The target is a bacterial enzyme, 3-oxoadipate enol-lactonase 2: MNAAIEAERFVAAAGQRIRVSIRPGSGTRRVPLVLCNGIGASYEVLDPLVAQLDPESTVIRFDVPGTGGSPASVAPYGFAYLAWVLGRVLTKLDLGVVDVLGLSWGGALAQQFAVQNPRRCRRLVLAATGTGAVMVPGNPRVLAKMLTPRRLRDPAYAASIAGELYGGTARRQGDDVAGLFLQQLHAGSKIGYFHQLLAGAVWTSLPLLPAIRQQTLLVAGTDDPIVPVVNARIMNQLLPHSTVHLHSGGHIDLVTNATELAPVITTFLHDPGVCP

The starting design is a 94-residue minibinder: RRLRRRLRRIFRRLFDDDDDDDDDDFEEFFMELQNEMQMMIEPPLKRFQDAADKNGDDPDGDPDVEKEFENLLSAIIKAHIKMIKAFFEALEER

Backbone model:
Amino acid sequence: MNAAIEAERFVAAAGQRIRVSIRPGSGTRRVPLVLCNGIGASYEVLDPLVAQLDPESTVIRFDVPGTGGSPASVAPYGFAYLAWVLGRVLTKLDLGVVDVLGLSWGGALAQQFAVQNPRRCRRLVLAATGTGAVMVPGNPRVLAKMLTPRRLRDPAYAASIAGELYGGTARRQGDDVAGLFLQQLHAGSKIGYFHQLLAGAVWTSLPLLPAIRQQTLLVAGTDDPIVPVVNARIMNQLLPHSTVHLHSGGHIDLVTNATELAPVITTFLHDPGVCP
Amino acid sequence: RRLRRRLRRIFRRLFDDDDDDDDDDFEEFFMELQNEMQMMIEPPLKRFQDAADKNGDDPDGDPDVEKEFENLLSAIIKAHIKMIKAFFEALEER
């Protein structure tokens, strides 16, 4: 029995060097899936999700500039630029039409990519995310701790607050469940993290959502202290073609409870569609 | 006014090298900012949630849900405009 072998590449695009992982699908009938990661984390944080995704699907992961193995940009960037960089990366990988999943901060990139690349993006999955800087904010204490630099510099502190910060499975099962996520968060650079904060601070999809016409799945946790579920309801009202999947988990349950959430994503991506 | 003073303090410290004592000031400032936004957003948020719970989640089908959704969006935008104005006023005094 031969398992698909995940391959690492570095792609030069738009003046950036982008670390990419390709897990080839075992078949040729599935549209490749691109995963846009949360803030500050290398793409390895998504390993538990990728392990539960359909092995027939090719899965693409990448480190935005300043995270993981991708060198930091010399200047701050916005999501429109990053969406353009992603498009260049996909072209160099000889990938045409893709599905896109965005987690948290990566949900902003996914939304911007979908609006900028309407023929390239087939279906959109938005997990634990909202409309960017202009949204219903989460718990103030949690958000303050999320944005404080100490979390990036002190792994013991980050571990001690993970349950409070992320809710859901991280709260119920403690540091062991969040451990891989925290490891990958601390692998990034400080300047990269600040570039990502700046990108988020100046971006919103509120005026863009009606133009995102792709079939969209919104995945939202009722125990998410960072992005309240009402943001998924707002997005559902503004998106032309969307559905909401609510679960009882928290902000990173897509990773910490991938066994339960990955099948929902697979079902959505494999649905032949009913909308003409 | 109090928000502007805290903003100025934080900006002055951002250019200092490796000042860990600013973490508590940043957390307190951020909590104050978020609490102000929450006060503006929470009343229309609750009205929208109550309307949606009575009538489902489809504002296109119920005038009360549509009205409260529009009020909620307006409150979110107004709260952010207020915070952006406070931010630029703090920068000008630097």

The site of interest includes a nonpolar target loop (A133 to P137), the mostly helical stretch after it (P140 to R153), and a helix bearing V230, R233, I234, Q237 and L238. The binder has three helices, and the starting model gives it no reliable placement on the target. All structures and outcomes here are computed rather than measured, so read every effect on binding as a prediction. Each design is made from, and compared with, the best one so far, called the incumbent.

The first design combines F30E and L45I in binder helix 2, trading an aromatic ring for a negative charge and a leucine for its isomer. Without a settled pose, neither original residue has contacts to assign. Predicted binding is essentially unchanged, and neither mutation is kept. The binder is still unplaced, so the comparison says little about what these positions prefer.

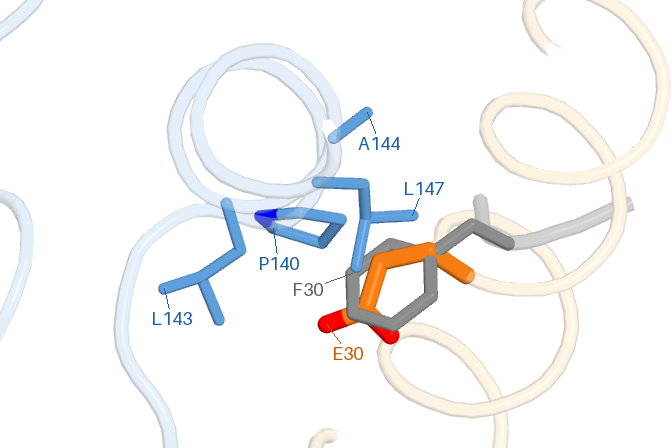
F30E is shown with the old side chain in gray, the new one in orange, and target residues P140, L143, A144 and L147 in blue. Here and below, any dashes link polar atoms that lie close in one sampled model; the text counts only contacts that most of the models share.

P59T replaces a proline in a binder loop, also without known target partners. The modelled interaction is about as strong as before, so P59 stays. Threonine allows the backbone more freedom, but no dependable pose emerges.

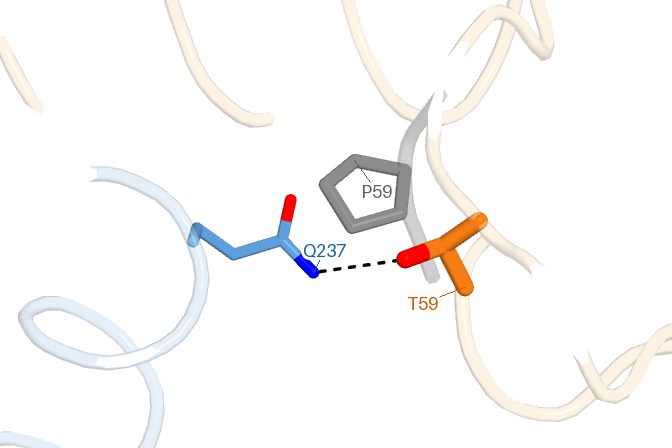
The binder's P59T mutation is shown with target Q237.

D57P, in the same loop, swaps an aspartate with no assignable contacts for proline. Predicted affinity holds level, and the starting design remains the incumbent. Removing a charge and restricting the loop here does not settle the binder onto the target.

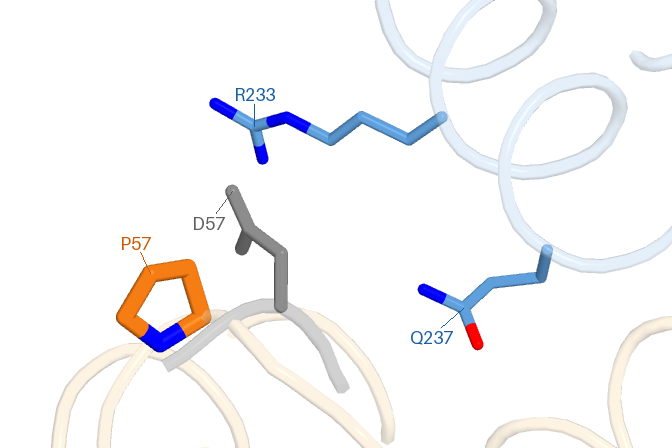
D57P is shown with target R233 and Q237.

I76M changes an isoleucine in binder helix 3, whose contacts are likewise undefined. The modelled interface improves, and this design becomes the incumbent. The binder now has a well-defined pose, with M76 nestled against target V134, M135, V136, L206 and I234. Methionine is longer and more flexible than the β-branched isoleucine, which probably lets it reach into this hydrophobic patch and anchor the helix.

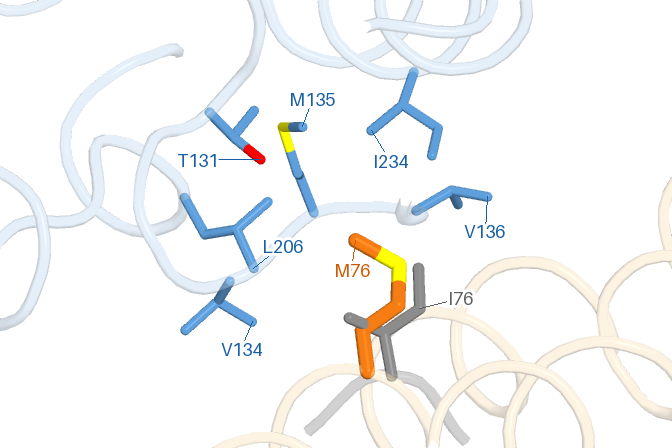
I76M is shown with target T131, V134, M135, V136, L206 and I234.

F69W enlarges a helix 3 ring that rests against target I234, Q237 and L238. Predicted affinity decreases, and the mutation is dropped. The binder can no longer be placed reliably, suggesting that tryptophan's double ring is too bulky for the space beside this target helix.

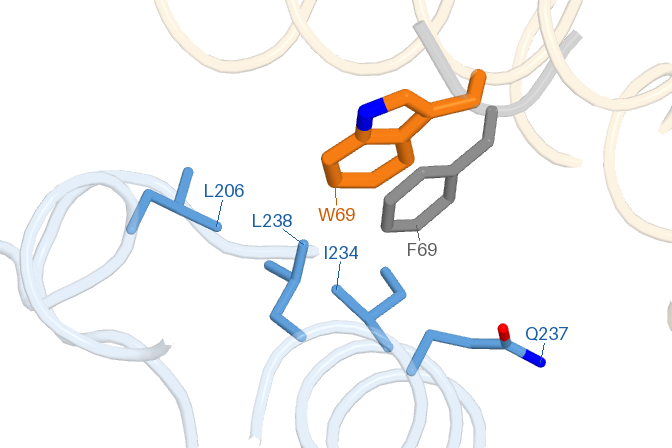
F69W is shown with target L206, I234, Q237 and L238.

The next design pairs E27D with H80Q. Binder E27, in helix 2, lies against target A144 and K145 and forms a salt bridge with the lysine. H80, in helix 3, touches target A133 and V134 and hydrogen-bonds to the A133 backbone. The modelled interaction gets weaker, so both mutations are discarded. The pose becomes uncertain again. The shorter aspartate may fail to reach K145, or glutamine may cover the nonpolar loop less well than a ring, but the two effects cannot be separated.

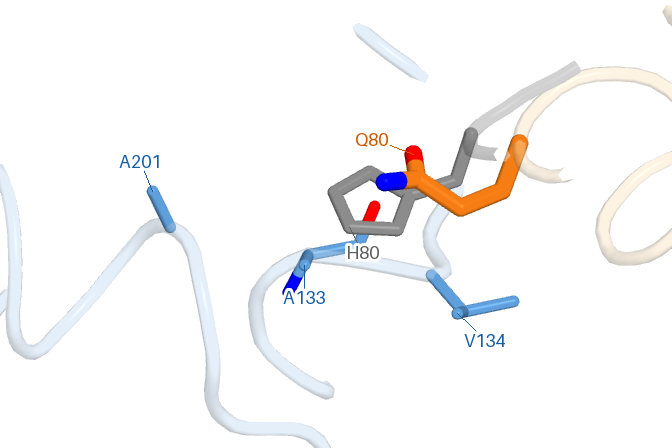
H80Q is shown with target A133, V134 and A201.

F30L and K67R come together. Binder F30 sits against target A144 and L147, while K67, in helix 3, makes no lasting contact. Predicted binding is about the same, and the incumbent stands. L30 reaches the same partners and R67 finds none, so leucine seems an adequate substitute for the ring. The hydrogen bond from binder H80 to target A133 disappears, which suggests it is dispensable.

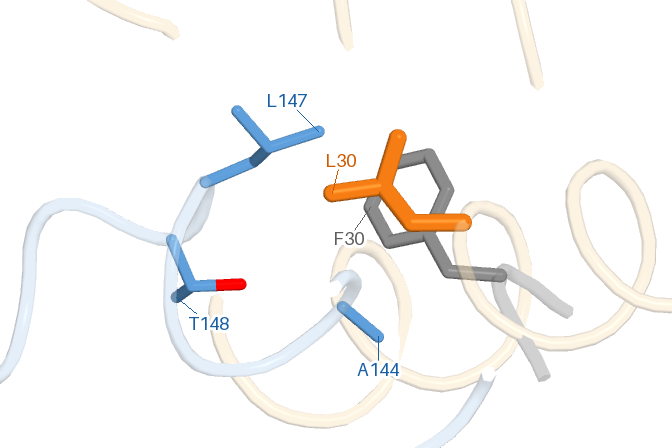
F30L is shown with target A144, L147 and T148.

L72N puts a polar amide in place of a helix 3 leucine that touches target I234. The modelled interface deteriorates sharply, and L72 is retained. The variant has no trustworthy pose. A likely reason is that asparagine gives up its hydrogen bonds to water for little return against a hydrocarbon side chain. It is also a poorer helix former than leucine.

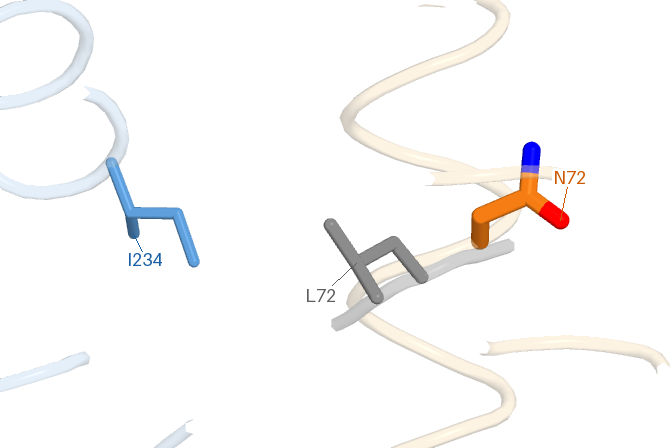
L72N is shown with target I234, with the variant overlaid on the earlier design's pose.

F69L returns to the phenylalanine beside target I234, Q237 and L238, this time with a smaller side chain. Predicted affinity increases greatly, and the mutation is carried forward. L69 keeps the same partners. Elsewhere, binder D17 gains a salt bridge to target R153 and binder E27 a hydrogen bond to target T148, while binder I41 and M76 lose touch with target V136 and L206, respectively. Leucine outperforms phenylalanine, which outperforms tryptophan, so space here is probably tight, and a compact side chain may let the whole binder seat better.

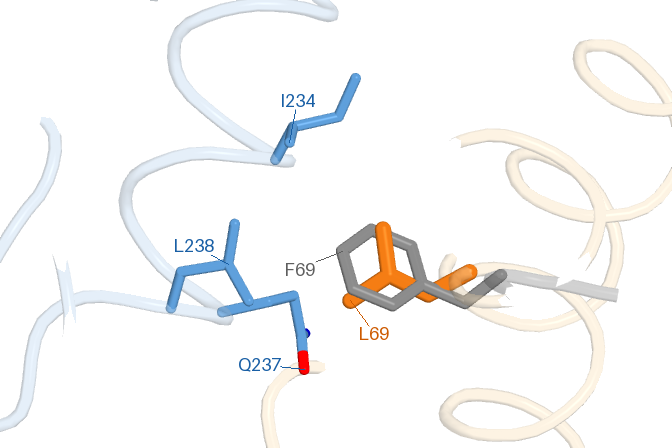
F69L is shown with target I234, Q237 and L238.

D60K reverses the charge of a binder loop residue that has no steady partner on the target. Predicted binding is improved, making this the new incumbent. K60 lies against target N236 and hydrogen-bonds to S242 and the backbone of L239. Binder D23 and V65 gain contacts with target R150 and Q237, respectively, although binder D17 loses its salt bridges to R153 and K190. Lysine's reach and hydrogen-donating tip plausibly tether the loop in a way aspartate cannot.

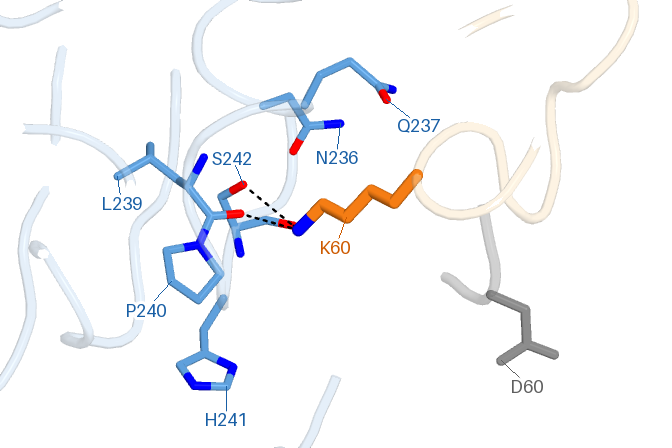
D60K is shown with target N236, Q237, L239, P240 and S242, with the old binder overlaid on the new pose.

F26S and P59H alter a helix 2 ring lying on target L147 and T148 and a loop proline that only grazes target Q237. The modelled interface is no better or worse, and neither mutation is adopted. S26 has no persistent contact, and H59 remains peripheral. New contacts from binder F15 to target F194 and from binder D17 to target K190 may offset the missing ring and the contacts lost at target R150 and R153.

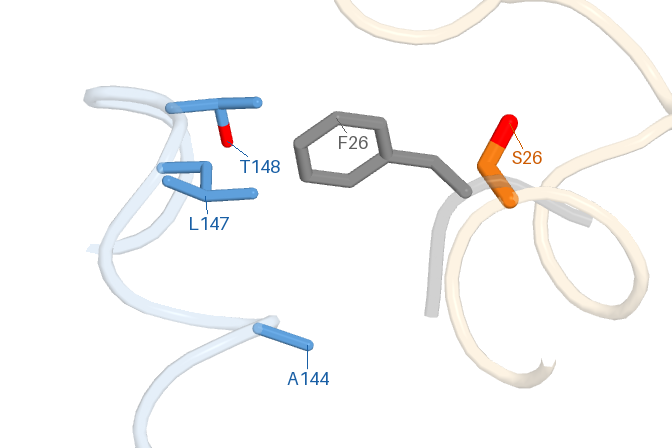
F26S is shown with target A144, L147 and T148.

Q34F and H80F place phenylalanines in helices 2 and 3. In the incumbent, Q34 touches target P140 and L143, and H80 touches target A133 and V134. The modelled interaction gets stronger, and both mutations are kept. F34 retains its partners and also reaches target L147, while F80 covers the same residues as the histidine. Binder L14 and I41 pick up target F194 and V136, respectively, and binder D17 regains its bridge to K190, but K60 loses its bond to S242. Nonpolar rings probably suit these nonpolar surfaces, though neither mutation can be credited alone.

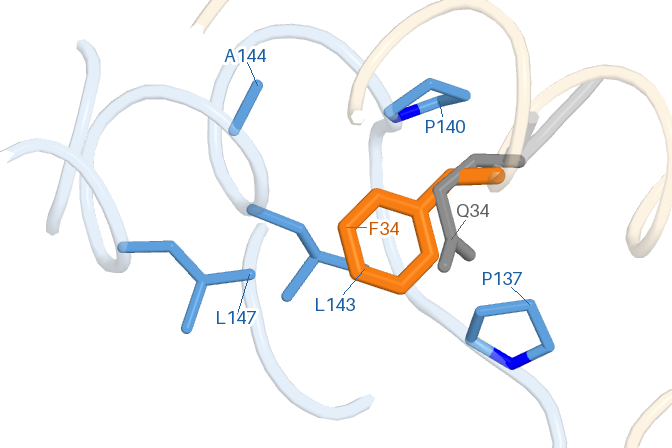
Q34F is shown with target P137, P140, L143, A144 and L147.

Q49E adds a charge where helix 2 meets target V230, and its companion D64E lengthens a helix 3 residue with no stable target contact. Predicted affinity is effectively unchanged, so the incumbent stays. E49 still touches V230 but forms no salt bridge with target R233, and E64 remains unengaged. Neither acid appears to find a useful new partner.

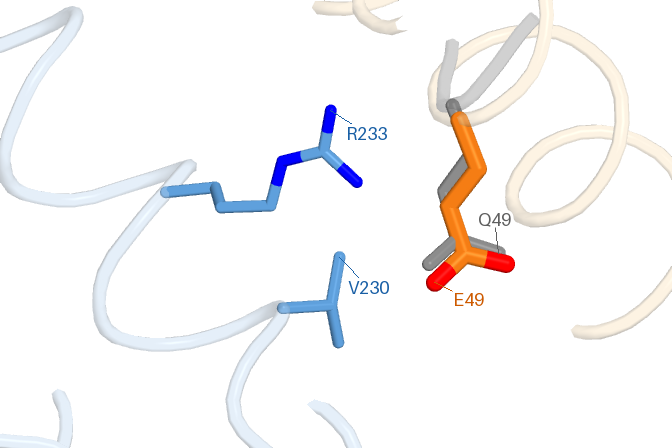
Q49E is shown with target V230 and R233.

A52I enlarges a helix 2 alanine that just brushes target R233. The modelled interaction stays about level, and the mutation is left behind. I52 only skims target Q237. Binder K60 gains contact with target N236, while binder D53 loses its salt bridge to R233 and P59 its contact with Q237. The added bulk seems to have no pocket to fill.

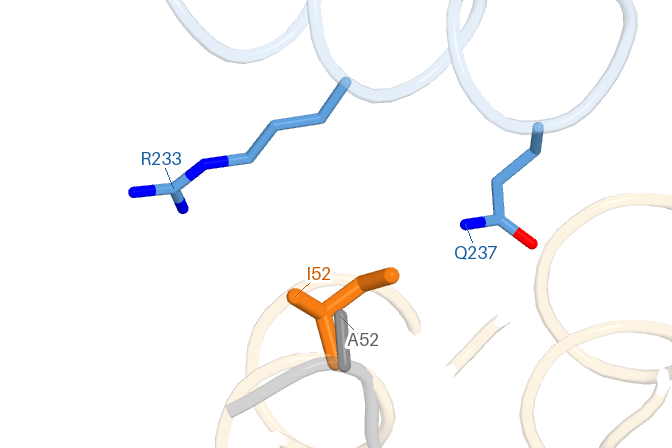
A52I is shown with target R233 and Q237.

The best design overall carries Q34F, D60K, F69L, I76M and H80F. Its interface is modelled with confidence, and its predicted binding is greatly improved over the start.

Its sequence is: RRLRRRLRRIFRRLFDDDDDDDDDDFEEFFMELFNEMQMMIEPPLKRFQDAADKNGDDPKGDPDVEKELENLLSAMIKAFIKMIKAFFEALEER

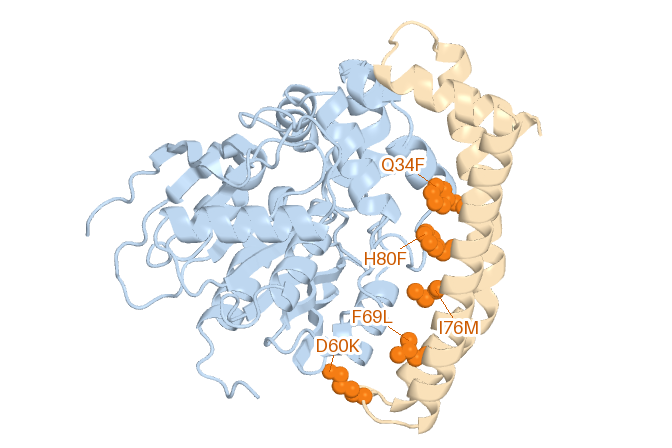
The whole final complex is shown with the target in pale blue, the binder in pale orange, and side chains that differ from the start as orange spheres.

Against this target, the predictions favor a hydrophobic face on binder helix 3: a flexible methionine at 76 between the target's V134 to V136 loop and I234, a compact leucine at 69, and a nonpolar residue such as leucine at 72. Phenylalanines at 34 and 80 are favored as a pair, while position 30 appears to accept either phenylalanine or leucine. Around this core, the models favor a lysine at 60, which in the final design donates hydrogen bonds to the target backbone at N236, L239 and P240. The binder's acidic residues also meet basic target residues (D17 with K190, D20 and D23 with R153, E27 with K145, and D53 with R233), although their individual contributions are untested. The predictions argue against a large aromatic at 69, a small polar residue at 72, and the combination of a shorter acid at 27 with glutamine at 80.